# Mutating a minibinder against a RusA family endodeoxyribonuclease

The target was a RusA family crossover junction endodeoxyribonuclease from Bacillota.

Target sequence: MADYAKIVVPGTPISKSNFKMVSKSGRFFLPRDSGSYSDRYANYEAAIALHSRNQNPGVVFTGALIAILKVFYKSEKRHPDTNNITKSIFDGVEKSGIIVNDAQITRLVIEEYFDKENPRFELELYPEHLFAMDFRVLRREEPLRKKNYEPPSNRKGELKKVKEMGKPPKKEAPASTGKICSVCQKPLAPGNYISGNGGTTLICKGCFAKLY

Starting binder: NAFMELFAAYFELSEFARKSGGDDSEEAKKEFRRLARRLSRALKRFKRAAEANKNDDDDDDEGEFLDDNLKFMFKQLKTLMGPELFKELLKILQ

Predicted structure:
């Protein structure tokens, strides 16, 4: 169909997030195996751009877009967090010239799949002025087997020590702010936290002190 | 780098197949051979680079990514060219 794009890129997606270290002298350098990893991200981004352009020659979208992204990982056990790879994918698609700016993506649907033999992502882009998305979430008649997730394997994450998620709030703060520390997940008292990322990340002073 | 050279050669050959797939002229045949030899050289350089990196036992994920891309590229080329032109490509790549 000439007025939408479909993009298929082979390989397991990778994220940009694990790429810089700061030396004792303050210089930035890549991780210990840095040449290989930094090349991998650059190569992946280039592969996205080239496959996208090769599959959609002459296609350019300048308006708002609906994006449907399906990611097929090789293994259920070991893969990047799908939310962390979207930046890599749309950076590559932007470099292809199919889109001008990733801000054009006004609606994004992301789904995870597994395909041991053919890891990849599949992306569909639909101009909003030509297409509408209509969907519903339906209750199943019979529940599927529940898959429970656990905190990331990152040992620096504070969530790995939470033995009981949803622990009852036994602590009663006289003036709860309704805000929660992004690190330890404890309620924040007024004036006893640090705000970061433009106010979207809140860290209690105790957790902040442990960072440095 | 060798990977980017491989991609560039693949992209130009794909463009040729779309634009000139049915063109039997001597000019088209000459251009096809030029592009196929470019791909052959890029593939040889890529193979050499991959062999040089095998001394690092921990590059399995990168090798897998590269193999997935090669498989995908050749499937795409076969689709774009059709079986006869793709057979000619394979002869040049040997």

All structures and outcomes here are computed predictions, and none has been checked by experiment.

## Round 1: Glutamine in place of Asp68

Glutamine in place of the binder's Asp68, on helix 3, improved predicted binding. The aspartate had only grazed the target's Pro10, Gly11 and Pro119, whereas glutamine rested against Pro119, perhaps because a longer, uncharged side chain suited that nonpolar ring. This variant became the parent sequence.

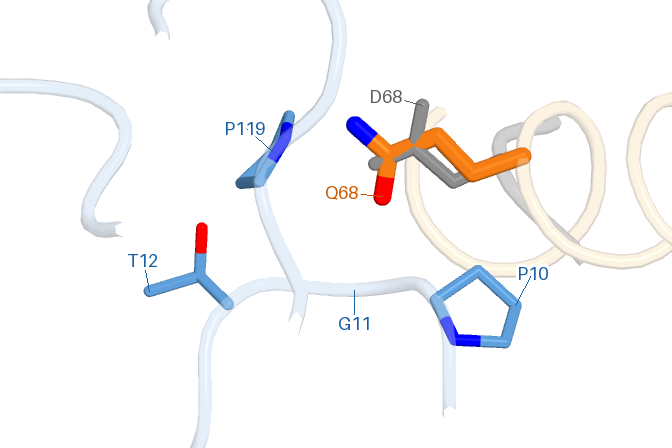
Binder Asp68 (old side chain, gray) and glutamine (new, orange), with target Pro10, Gly11 and Pro119 (blue). In every panel, a dashed line is a polar contact in that particular model; the text counts only contacts that most of the models share.

## Round 2: Glutamine in place of Glu62

Predicted binding was essentially unchanged with glutamine in place of Glu62, so the parent sequence stood. This helix 3 glutamate had formed a salt bridge with target Arg40, a hydrogen bond with Asn43 and a contact with Tyr37. In a shifted pose, glutamine merely lay against Arg40, suggesting that the charge was dispensable.

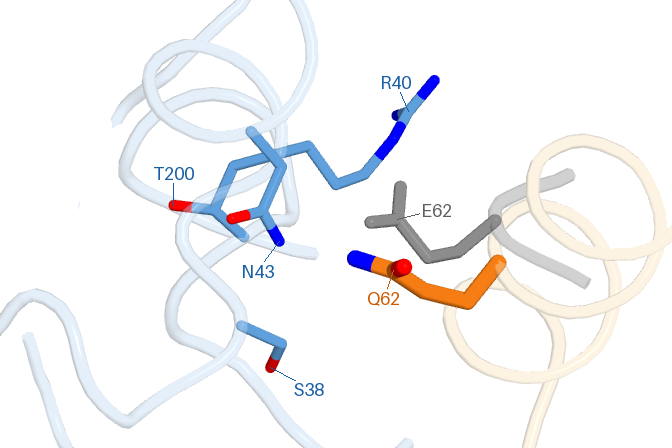
Glutamine in place of Glu62 near target Arg40 and Asn43, with the old binder overlaid on the new pose.

## Round 3: Threonine in place of Tyr10

Threonine in place of Tyr10 decreased predicted affinity and was dropped. From helix 1, the tyrosine had leaned on target Asn54 and hydrogen-bonded to it. Threonine made no lasting contact, probably because it was too short.

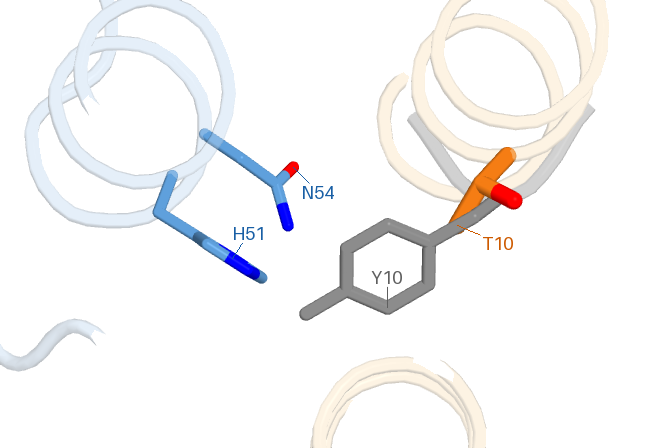
Threonine in place of Tyr10, with target His51 and Asn54.

## Round 4: Methionine in place of Phe72

Methionine in place of Phe72, on helix 3, was predicted to weaken binding. Both side chains met target Val8, Pro10 and His51, but the pose moved, bringing binder Asn1 to target Asn43 and binder Phe65 to target Gly11. A flat, rigid ring may have fitted this patch better than a flexible chain. Phe72 stayed.

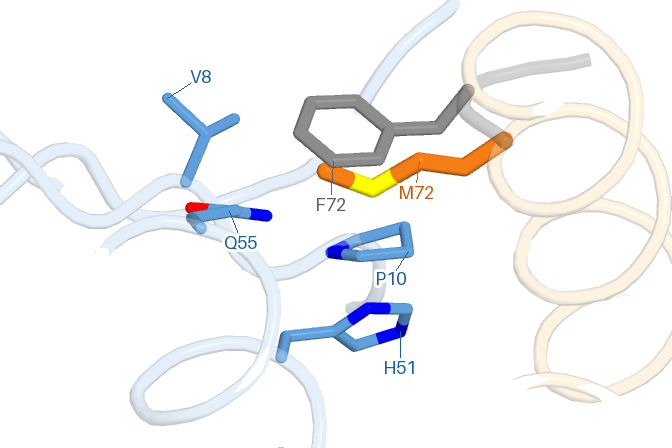
Methionine in place of Phe72, with target Val8, Pro10 and His51.

## Round 5: Glutamate in place of Asp58

Glutamate in place of Asp58 left predicted affinity about level and was not kept. This loop aspartate had only brushed target Arg32, and glutamate found no stable partner, so little seemed to be at stake.

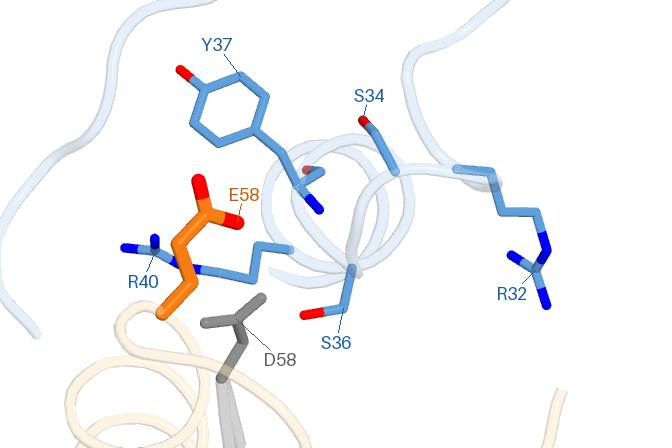
Glutamate in place of Asp58, with target Arg32, Ser34 and Arg40.

## Round 6: Serine in place of Asn53

Serine in place of Asn53, on helix 2, made no appreciable difference to predicted binding. Only a marginal contact with target Ser36 disappeared, and the parent sequence was retained.

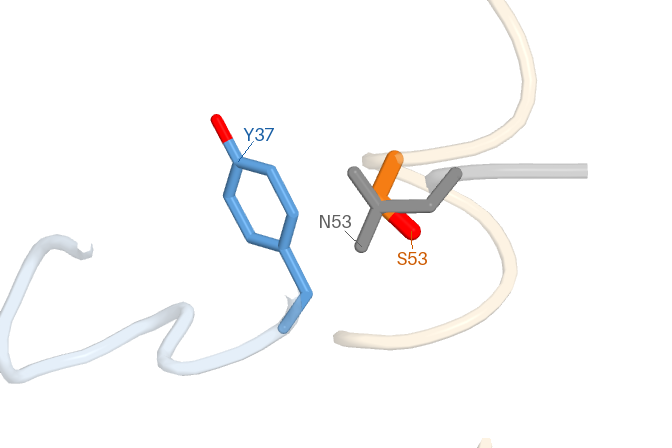
Serine in place of Asn53 with target Tyr37, the old binder overlaid on the new pose.

## Round 7: Glutamate, glutamine and asparagine in place of Tyr10, Glu64 and Leu66

Glutamate in place of Tyr10, glutamine in place of Glu64 and asparagine in place of Leu66 brought a large predicted loss and were discarded. Tyr10 had engaged target Asn54, Glu64 had formed a salt bridge with target Lys74, and Leu66 had rested on target Tyr37. The variant could not be placed reliably, and no single mutation could be blamed.

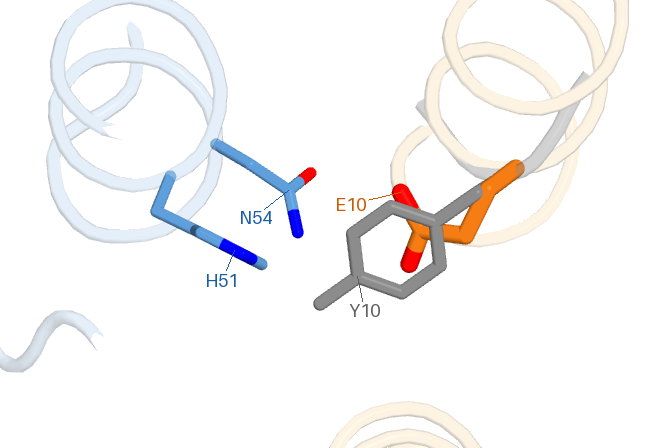
Glutamate in place of Tyr10 with target His51 and Asn54, the variant overlaid on the earlier pose.

## Round 8: Arginine, tryptophan and glutamine in place of Asp58, Phe65 and Asn69

With arginine in place of Asp58, tryptophan in place of Phe65 and glutamine in place of Asn69, predicted affinity increased. All three entered the parent sequence.

On helix 3, Trp65 kept phenylalanine's contacts with target Asn43 and Tyr44 and extended to Gly11 and Ala47. Gln69 preserved a hydrogen bond to target His51 and added one to the backbone of Pro10. The binder's Arg58 had no steady partner, and its Tyr10 no longer leaned on target Asn54. The broader ring and longer amide plausibly helped, though neither was tested alone.

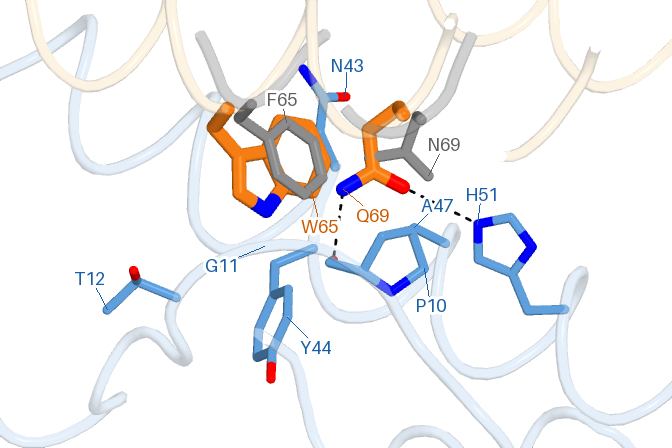
Tryptophan in place of Phe65 and glutamine in place of Asn69, with target Pro10, Gly11, Tyr44, Ala47 and His51.

## Round 9: Tyrosine in place of Gln76

Tyrosine in place of Gln76 was predicted to strengthen binding and was carried forward. Glutamine had scarcely reached target Gln55 from helix 3, while tyrosine settled against it, probably helped by the ring's larger surface.

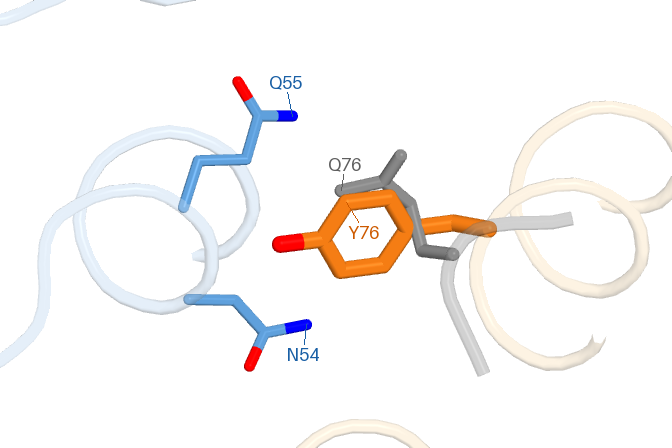
Tyrosine in place of Gln76, with target Asn54 and Gln55.

## Round 10: Glutamine, arginine and histidine in place of Ser14, Glu64 and Gln68

Glutamine in place of Ser14, arginine in place of Glu64 and histidine in place of Gln68 sharply reduced predicted binding, and none was kept. Ser14 had hydrogen-bonded to target Asn54, Glu64 had paired with target Lys74, and Gln68 had covered target Gly11 and Pro119. Arginine might have repelled the lysine, but with three mutations and no trustworthy pose, the cause remained open.

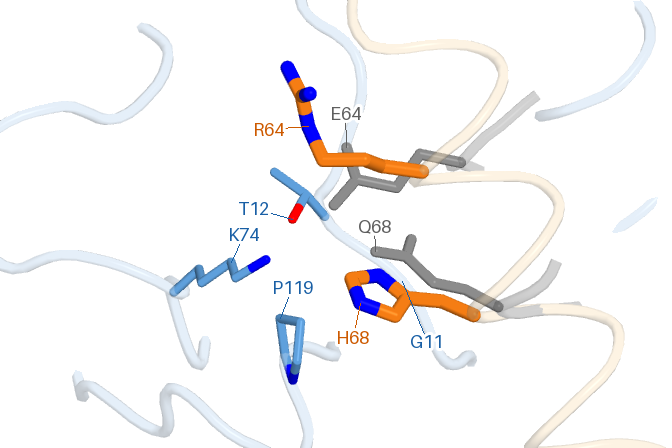
Histidine in place of Gln68 and arginine in place of Glu64, with target Gly11, Lys74 and Pro119.

## Round 11: Glutamate in place of Tyr76

The variant with glutamate in place of Tyr76 was expected to be a weaker binder and was set aside. The contact with target Gln55 vanished, as did binder Ser14's hydrogen bond to target Asn54 and binder Arg18's contact with target Pro57. The ring may therefore have helped seat helix 1 too.

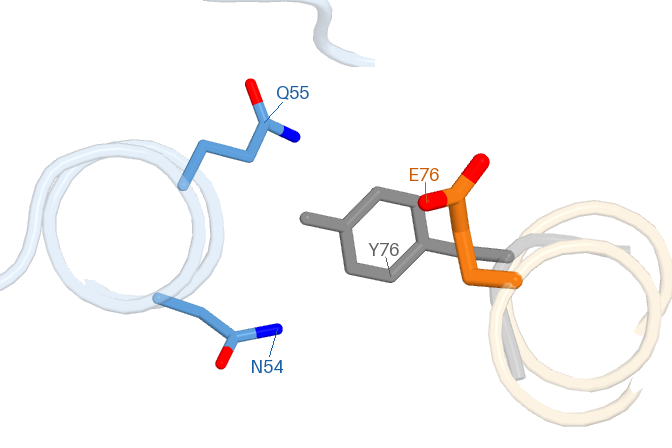
Glutamate in place of Tyr76, with target Asn54 and Gln55.

## Round 12: Serine, valine and tyrosine in place of Asp57, Arg58 and Trp65

Serine in place of Asp57, valine in place of Arg58 and tyrosine in place of Trp65 gave a predicted loss, leaving the parent sequence as it was. The binder's loop gave up Asp57's hydrogen bond to target Ser25 and Arg58's faint contacts with target Phe29 and Ser34. Tyr65 held target Gly11 and Tyr44 but lost Asn43 and Ala47. Either the smaller ring or the loop mutations could have been responsible.

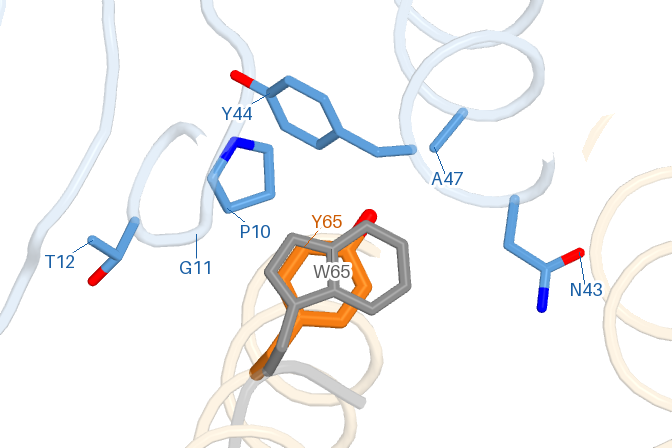
Tyrosine in place of Trp65, with target Gly11, Asn43, Tyr44 and Ala47.

## Round 13: Phenylalanine in place of Tyr10

With phenylalanine in place of Tyr10, predicted affinity decreased, so tyrosine remained. By now it only skimmed target His51 and Asn54. Phenylalanine made no persistent contact, and in the altered pose binder Tyr76 gained a hydrogen bond to target Asn54's backbone. Tyr10's hydroxyl apparently mattered, but the contacts did not show why.

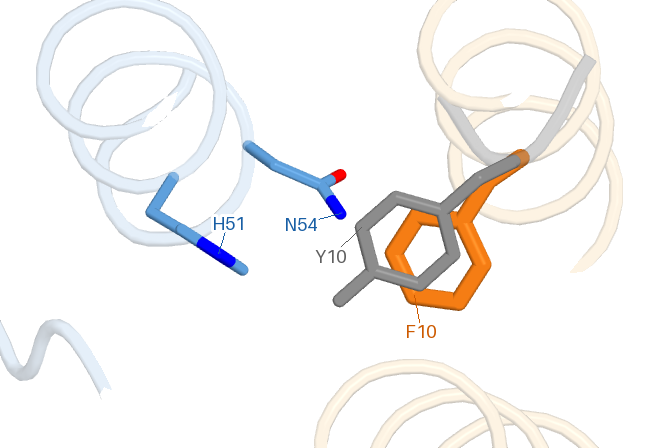
Phenylalanine in place of Tyr10, with target His51 and Asn54.

## Round 14: Leucine in place of Phe72

Leucine in place of Phe72 was predicted to weaken binding greatly and was rejected. Phenylalanine had nestled against target Val8, Pro10 and His51, whereas leucine yielded no dependable pose. Together with the methionine result, this suggested that the site needed an aromatic shape as well as hydrophobicity.

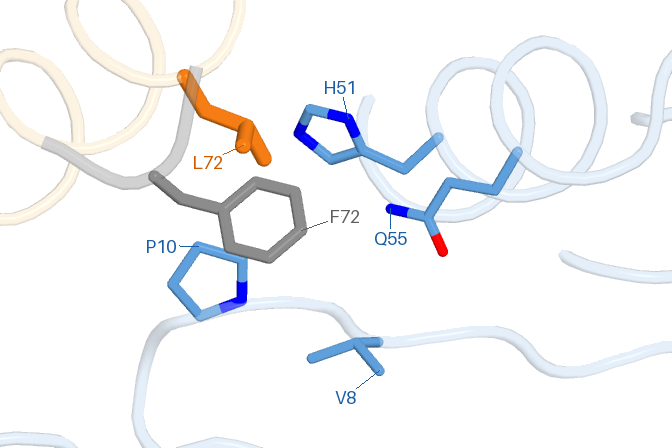
Leucine in place of Phe72, with target Val8, Pro10 and His51.

## Round 15: Asparagine in place of Tyr76

Asparagine in place of Tyr76 caused a large predicted loss and was not adopted. It traded the packing against target Gln55 for a glancing touch on Asn54, and binder Arg18 again left target Pro57. A smaller polar group seemed unable to replace the ring, though the contacts did not explain the size of the drop.

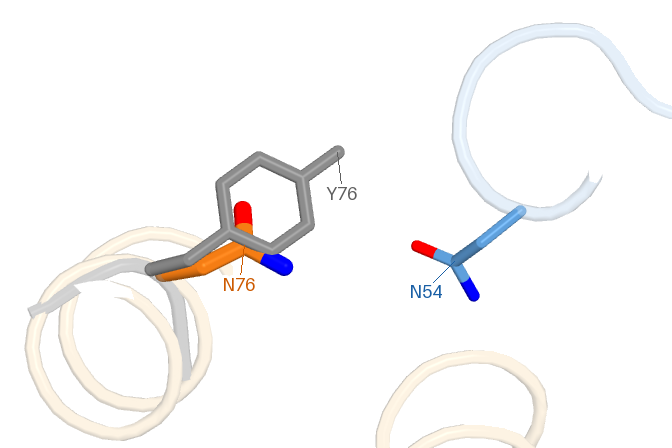
Asparagine in place of Tyr76 with target Asn54, the old binder overlaid on the new pose.

## Round 16: Leucine in place of Phe7

Leucine in place of Phe7, on helix 1, produced a predicted gain and joined the parent sequence. Phenylalanine had touched target Ala47, Leu50 and His51, while leucine sat on Ala46 and Leu50. The binder's Tyr10 and Phe11 now also reached target Leu50, so the smaller side chain may have let its neighbors close in.

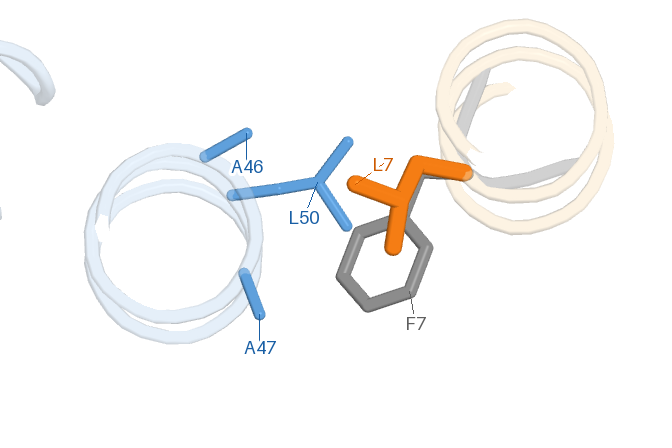
Leucine in place of Phe7 with target Ala46, Ala47 and Leu50, the old binder overlaid on the new pose.

## Round 17: Tyrosine in place of Phe3

Tyrosine in place of Phe3, also on helix 1, reduced predicted binding and was dropped. The ring still met target Asn43 but lost Ala47, possibly because the added hydroxyl fitted poorly near that nonpolar residue.

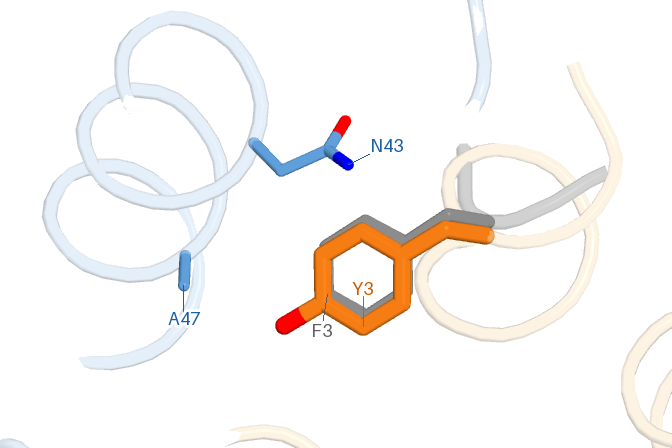
Tyrosine in place of Phe3, with target Asn43 and Ala47.

## The final design and what the target favored

The best design carried Leu7, Arg58, Trp65, Gln68, Gln69 and Tyr76. Its interface was modelled confidently, and it was expected to be a far stronger binder than the starting sequence.

Final binder: NAFMELLAAYFELSEFARKSGGDDSEEAKKEFRRLARRLSRALKRFKRAAEANKNDDRDDDEGEWLDQQLKFMFKYLKTLMGPELFKELLKILQ

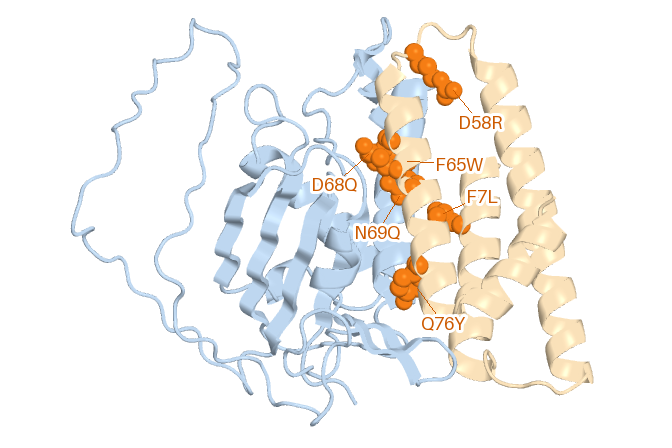
The final complex, with the target pale blue, the binder pale orange and the mutated side chains as orange spheres.

On binder helix 3, the predictions favored large aromatics: Trp65 against target Gly11, Ile14, Tyr44 and Ala47; Phe72 against target Val8, Pro10, His51 and Phe208; and Tyr76 against target Gln55, Ile194 and Phe208. Between them, long neutral amides fitted, with Gln68 on target Pro119 and Gln69 hydrogen-bonding to target Pro10 and His51, although Trp65 and Gln69 earned their places only in combination. Glu64 paired with target Lys74 but was never mutated alone.

On helix 1, the predictions favored phenylalanine at position 3, the more compact leucine at 7 and tyrosine at 10. With Phe11, these lined the target helix around Leu50, while binder Ser14 and Arg18 hydrogen-bonded to target Asn54.

The single mutations at binder positions 53, 58 and 62 mattered little. The predictions argued against aliphatic side chains at 72, smaller polar ones at 76, adding a hydroxyl at 3 and giving up the tyrosine at 10.